Interviewer: The target is a chitin-binding type-3 domain-containing protein from Eubacteriales.

Target sequence: MSMIEQAQAIREAMDYAGASLDEDTALICVALYRPWEVGVAYKQNDRFTYGVNSVGDPQLYKVAQAHTSQADWLPDKTSALYTPIGLDESGYPIWSKPTGAHDAYNKGDIVNYNGKLYQSTIDGNTWSPDEYPAGWVEYTE

Starting minibinder: DDDDDDELLVIFARFARILLEELLQILETFDDHDEEAQERVEKLFKLIKFLIALFFESLAKRRKKRRKKRRKKRRKKRRKR

The predicted pose of the binder on its target:
Amino acid sequence: MSMIEQAQAIREAMDYAGASLDEDTALICVALYRPWEVGVAYKQNDRFTYGVNSVGDPQLYKVAQAHTSQADWLPDKTSALYTPIGLDESGYPIWSKPTGAHDAYNKGDIVNYNGKLYQSTIDGNTWSPDEYPAGWVEYTE
Amino acid sequence: DDDDDDELLVIFARFARILLEELLQILETFDDHDEEAQERVEKLFKLIKFLIALFFESLAKRRKKRRKKRRKKRRKKRRKR
Repeated sequence: MSMIEQAQAIREAMDYAGASLDEDTALICVALYRPWEVGVAYKQNDRFTYGVNSVGDPQLYKVAQAHTSQADWLPDKTSALYTPIGLDESGYPIWSKPTGAHDAYNKGDIVNYNGKLYQSTIDGNTWSPDEYPAGWVEYTE
Repeated sequence: DDDDDDELLVIFARFARILLEELLQILETFDDHDEEAQERVEKLFKLIKFLIALFFESLAKRRKKRRKKRRKKRRKKRRKR
């Protein structure tokens, strides 16, 4: 096997690993996924990154139906083709139990928890609104 | 510690992806007569394979911990009957 074939096989293994993760693991391993590109033949359930979410983390998307991507079908503007992972319908991150300091919520972060919006009152917030109510305040627009 | 394991997953995935894409770029113009370039490529392969192995090890630890938590929940449910 040539060196380029070996490198391509490693790339395929990383892509396969990324496709095999459940969504909460995928959200902590966003670096496994390639950025969105124009002219790519995406399949249903393919994952990629495009832009950042409201807390500054790379935004992960799932392909809703097979297609070849086009420049005027941006992931954040083409909901028929791309579903953001980890966001509610209004674009707020769905609360997910932080796994470490890198994904802890910070003061002012707004999340959807059980259908309601909450804003963190502290930095380094690894608790749900149920677990630590004083660390969150209900948010209304 | 769970926080440390997940941080390692992020680090391993990020560096492995960056180094792999760099390796693929080098291989586009690779000349197998260039002994210095060949040594660099071999070192990159070793490093990438090492990072991937650590990533899968950390992932397996995470999956094992989650299975253990699920079994504990099921045992608590049966005892509450």

Designer: All structures and binding effects here are computed predictions, not measurements.

Interviewer: With the starting binder as the reference, what does Phe45→Lys + Phe56→Pro do?

Designer: It is predicted to bind far worse. In the binder's second helix, Phe45 lies against target Met3, Gln6, Ala7 and Ile10, and Phe56 against target Ala17. The mutant cannot be placed reliably. A charge in a greasy patch or a helix-breaking proline could each be responsible.

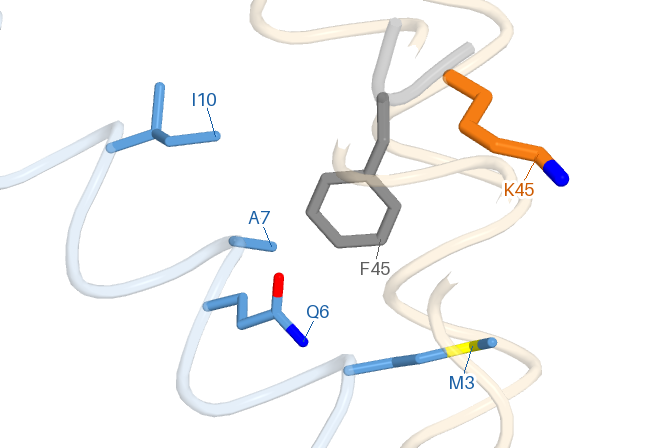
Phe45→Lys, overlaid on the earlier pose near target Met3, Gln6, Ala7 and Ile10, with the old side chain gray, the new one orange and target residues blue. The close-ups each come from a single predicted structure, whose polar contacts are dashed; the discussion ignores those that don't recur across predictions.

Interviewer: And Val41→Thr, in the same helix?

Designer: Predicted binding is essentially unchanged. Either side chain only grazes target Met3, so the added hydroxyl probably matters little. Valine stays.

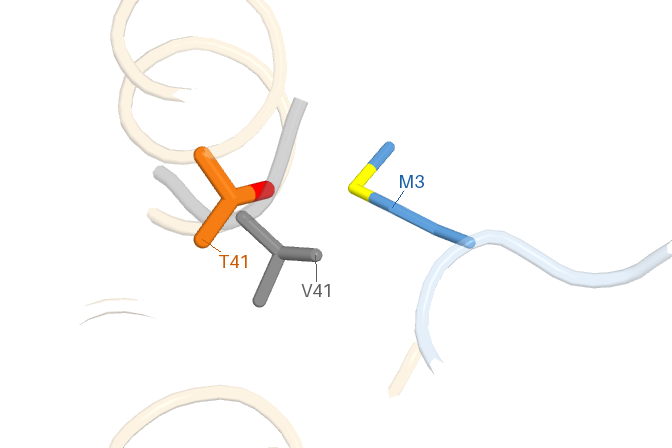
Val41→Thr beside target Met3.

Interviewer: What about Glu7→Phe, in the first helix?

Designer: Computed binding holds about level. Glutamate has no steady partner, whereas the ring reaches target Thr99 and His102. That added contact brings no evident benefit, and the mutation is not kept.

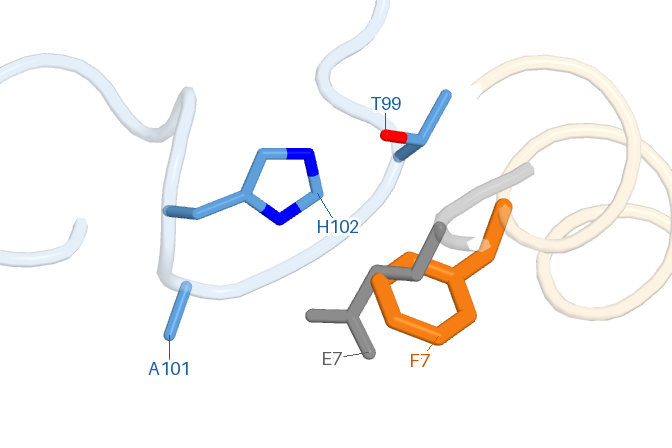
Glu7→Phe with target Thr99, Ala101 and His102.

Interviewer: How does Leu27→Trp + Arg63→Met fare?

Designer: Predicted affinity is about the same, so the reference stands. Tryptophan covers target Met3 and Ile4, as leucine does. In the second helix, methionine gives up only a faint touch on target Ser20 and Leu21.

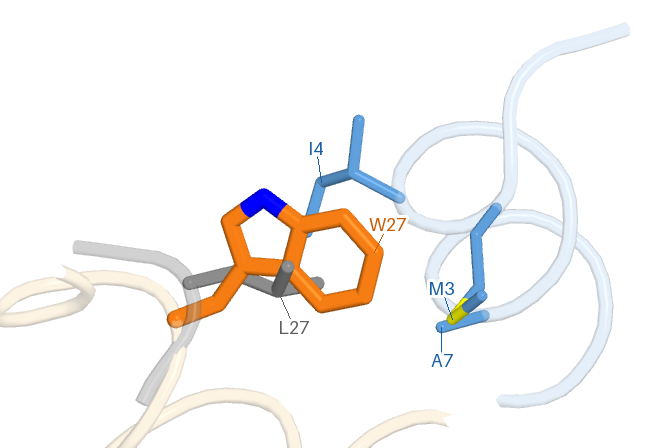
Leu27→Trp with target Met3, Ile4 and Ala7.

Interviewer: What happens with Leu9→Arg + Gln38→Ser?

Designer: Computed binding goes down sharply. Binder Leu9 rests on target Cys29 and binder Gln38 on target Met3, but the mutant has no trustworthy bound arrangement. Arginine may suit that nonpolar spot poorly, though the two effects cannot be separated.

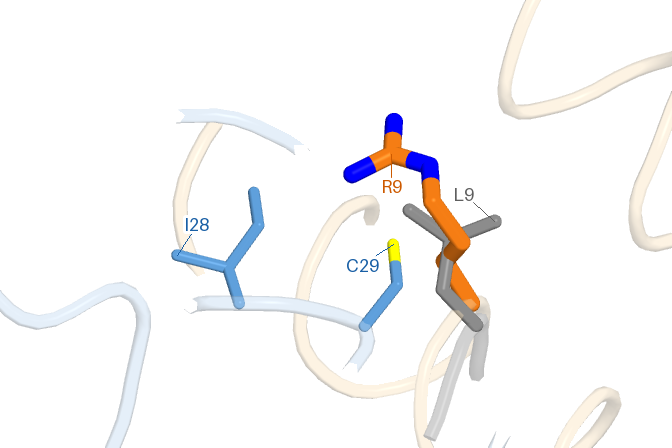
Leu9→Arg near target Ile28 and Cys29.

Interviewer: And Glu7→Asn + Glu21→Trp?

Designer: This mutant is a poorer predicted binder. Binder Asn7 picks up target Thr99, but Trp21 loses glutamate's salt bridge to target Arg11 and finds no lasting replacement. Since position 7 tolerates phenylalanine, the lost charge pair is the likelier cause.

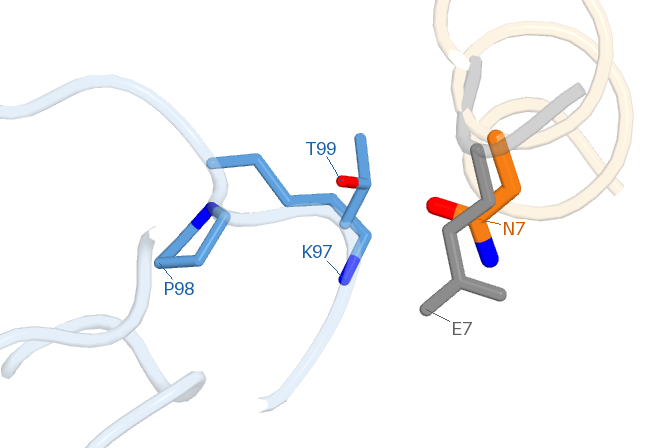
Glu7→Asn near target Lys97, Pro98 and Thr99, with the old binder overlaid on the new pose.

Interviewer: What does Arg62→Gln do?

Designer: It leaves predicted binding much as it is. Both residues hydrogen-bond from the second helix to target Thr25, suggesting that the charge is dispensable here. The reference retains arginine.

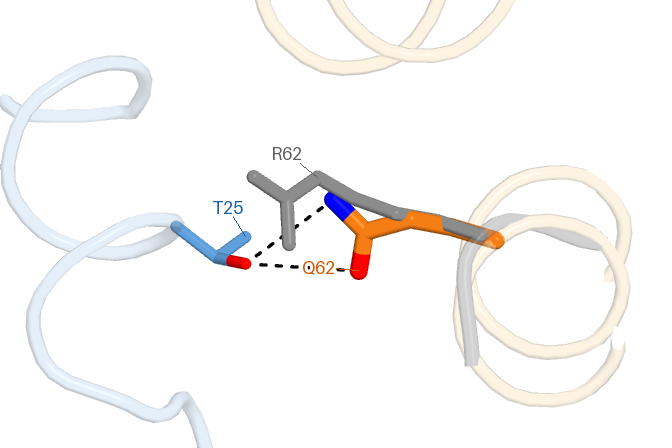
Arg62→Gln beside target Thr25, with the old binder superimposed on the new pose.

Interviewer: How about Arg17→Leu + Leu20→Met?

Designer: Predicted binding is greatly reduced. In the first helix, Arg17 forms a salt bridge with target Asp15, hydrogen-bonds to the target's Leu32 backbone and leans on its Met14. Binder Leu20 sits among target Ala7, Ile10 and Arg11. The mutant's placement is uncertain. Leucine cannot supply arginine's polar bonds, but methionine may contribute to the loss too.

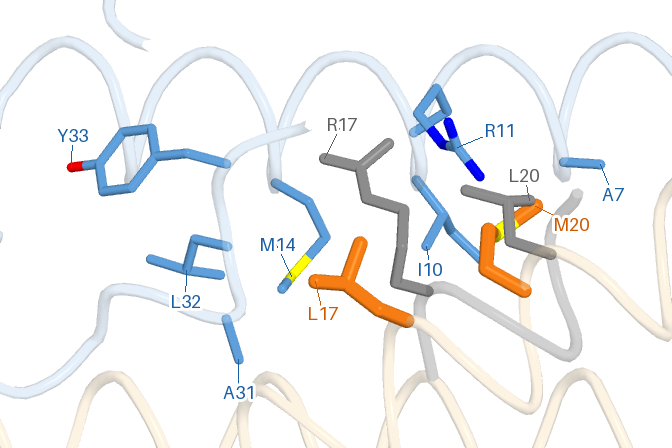
Arg17→Leu + Leu20→Met with target residues including Ala7, Ile10, Arg11, Met14 and Leu32.

Interviewer: And Arg14→Gln + Arg66→Gln?

Designer: This pair is predicted to bind better and becomes the reference. Binder Gln14 settles against target Ala31, which arginine only brushes. In the second helix, Gln66 replaces salt bridges to target Asp22 and Asp24 with a hydrogen bond to Asp22. Closer packing or less positive charge might help, but neither mutation can be credited alone.

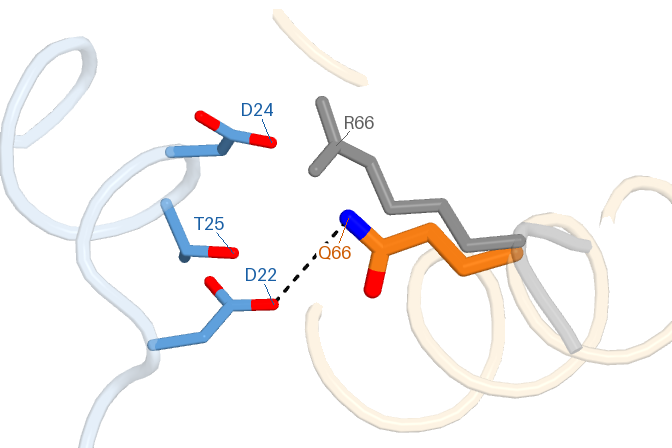
Arg66→Gln near target Asp22, Asp24 and Thr25, with the old binder overlaid on the new pose.

Interviewer: What about Phe55→Trp?

Designer: Predicted affinity is higher. In the reference, this second-helix phenylalanine only skims target Cys29 and Leu32. Tryptophan nestles against target Ala17, Leu21 and Leu32, so its larger ring probably fills that hydrophobic patch more fully. It joins the two glutamines in the new reference.

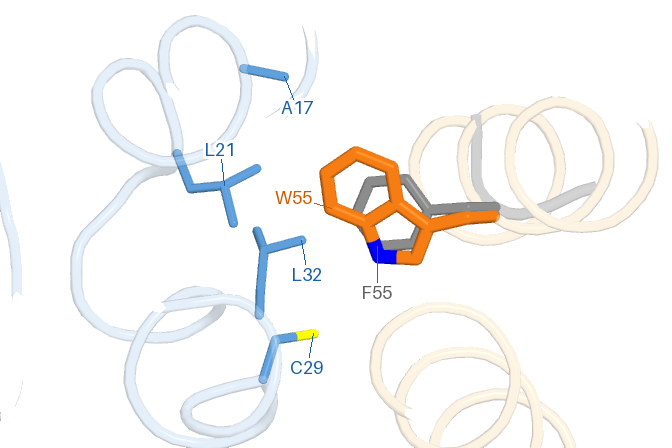
Phe55→Trp with target Ala17, Leu21, Cys29 and Leu32.

Interviewer: How does Asp5→Tyr fare?

Designer: It is a far poorer predicted binder. Neither residue, early in the first helix, holds a steady target contact. Elsewhere, binder Arg17 loses packing against target Leu32, and binder Arg62 against target Thr25 and Ile28, but the contacts do not really explain so large a drop.

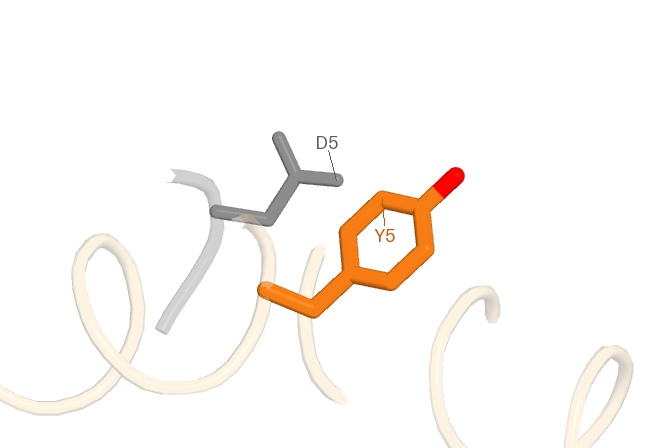
Asp5→Tyr, with no target residue near enough to draw.

Interviewer: And next door, Asp6→Ala?

Designer: Computed binding goes down. Aspartate rests against target Ile28, while alanine hardly reaches it or target Thr99. Lost packing may matter, as may losing a negative charge near the helix's start, where it is generally stabilizing.

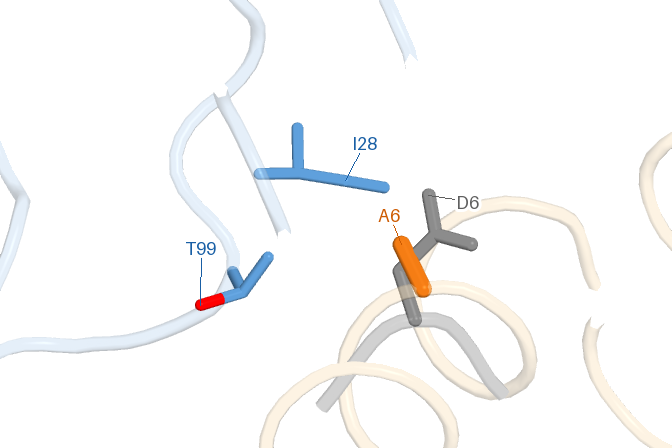
Asp6→Ala with target Ile28 and Thr99.

Interviewer: What does Leu59→Ala do?

Designer: Predicted affinity is lower. One turn beyond binder Trp55, leucine meets target Leu21. Alanine loses that hydrophobic contact, presumably because it is too short.

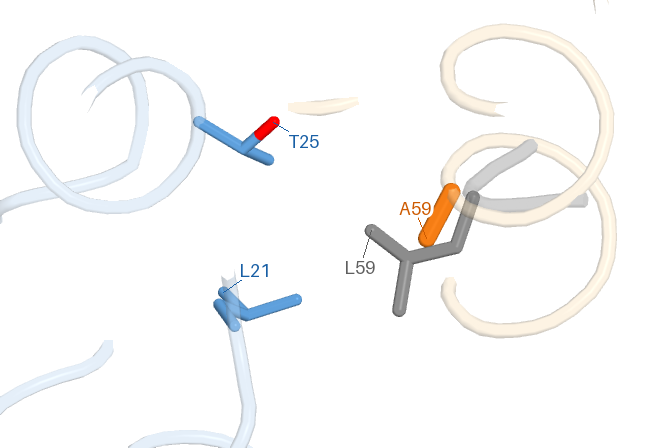
Leu59→Ala near target Leu21 and Thr25.

Interviewer: What about Arg17→Lys?

Designer: The mutant is predicted to bind much worse. Lysine keeps the salt bridge to target Asp15 and remains near the like charge of target Arg34. However, it loses the backbone hydrogen bond to target Leu32 and packing against target Met14, Leu32 and Arg34. Charge alone seems insufficient: arginine's broad, flat tip can bond in several directions at once.

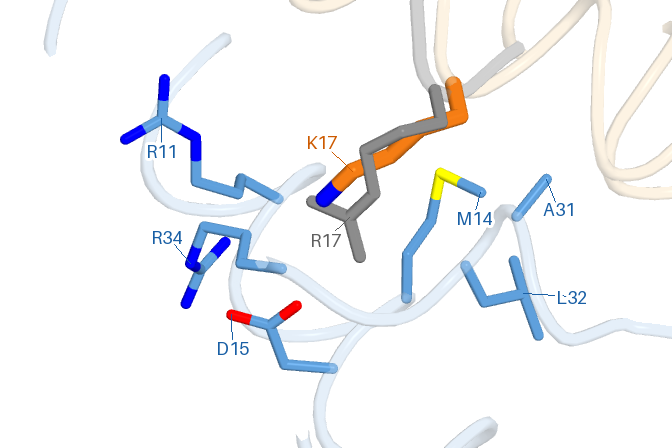
Arg17→Lys with target Arg11, Met14, Asp15, Ala31, Leu32 and Arg34.

Interviewer: And Asp6→Ala + Ala13→Ser?

Designer: Predicted binding is reduced. Here binder Ala6 does maintain contact with target Ile28, while Ser13 keeps target Leu32 but loses Cys29. Binder Arg17 also sheds some packing. Asp6→Ala is unfavorable alone, so serine's share is unclear.

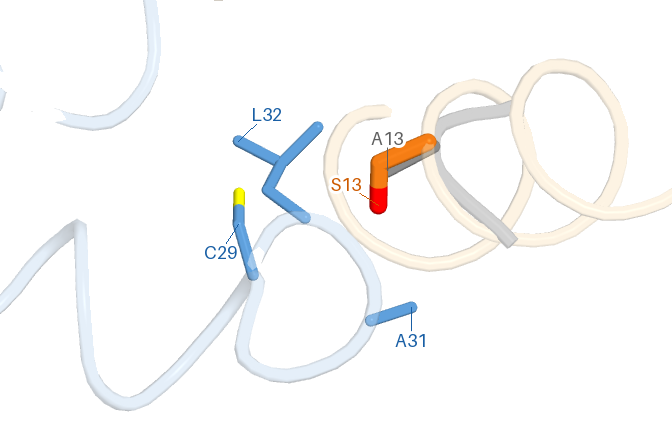
Ala13→Ser with target Cys29, Ala31 and Leu32.

Interviewer: How does Val10→Ala turn out?

Designer: Computed binding barely moves. This first-helix position keeps target Ile28 and gives up Thr99, which suggests the latter contact is expendable. Valine stays.

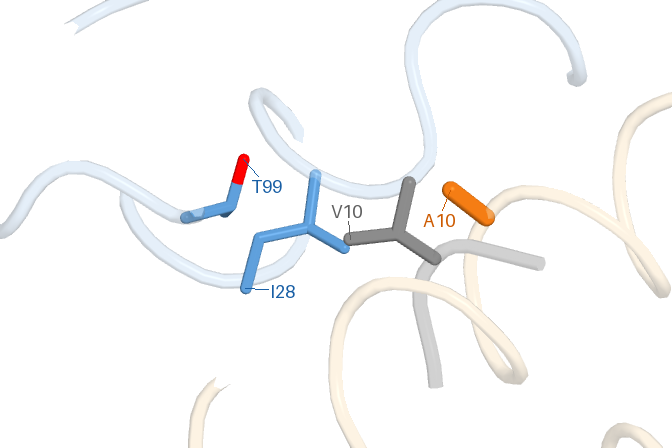
Val10→Ala beside target Ile28 and Thr99.

Interviewer: Which design comes out best overall?

Designer: The one carrying Arg14→Gln + Phe55→Trp + Arg66→Gln. It is predicted to bind far better than the start, with a confidently modelled interface.

Its sequence: DDDDDDELLVIFAQFARILLEELLQILETFDDHDEEAQERVEKLFKLIKFLIALWFESLAKRRKKQRKKRRKKRRKKRRKR

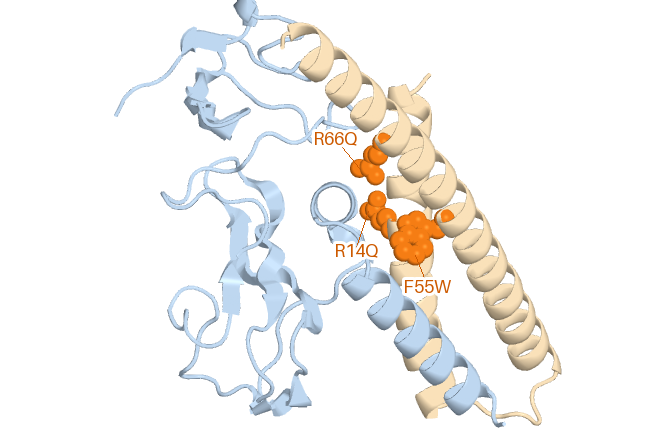
The final complex, with the target pale blue, the binder pale orange and side chains that differ from the start as orange spheres.

Interviewer: So what does this target want from a binder?

Designer: The predictions favor two helices covering its hydrophobic surface, anchored by arginine at binder position 17, which engages target Asp15 and the Leu32 backbone. They prefer tryptophan at 55 and leucine over alanine at 59, both against target Leu21. Nonpolar Leu9, Leu20, Phe45 and Phe56 on the binder also look worth keeping, as does Glu21 opposite target Arg11, though that evidence comes from paired mutations. Likewise, the glutamines at 14 and 66 are supported only as a pair.

Binder positions 7, 10, 27, 41, 62 and 63 tolerate some change without predicted gain. The predictions argue against replacing Arg17, even with lysine, and against tyrosine at 5 or alanine at 6 in place of aspartate. More tentatively, they discourage charges at the hydrophobic contacts and proline within a helix.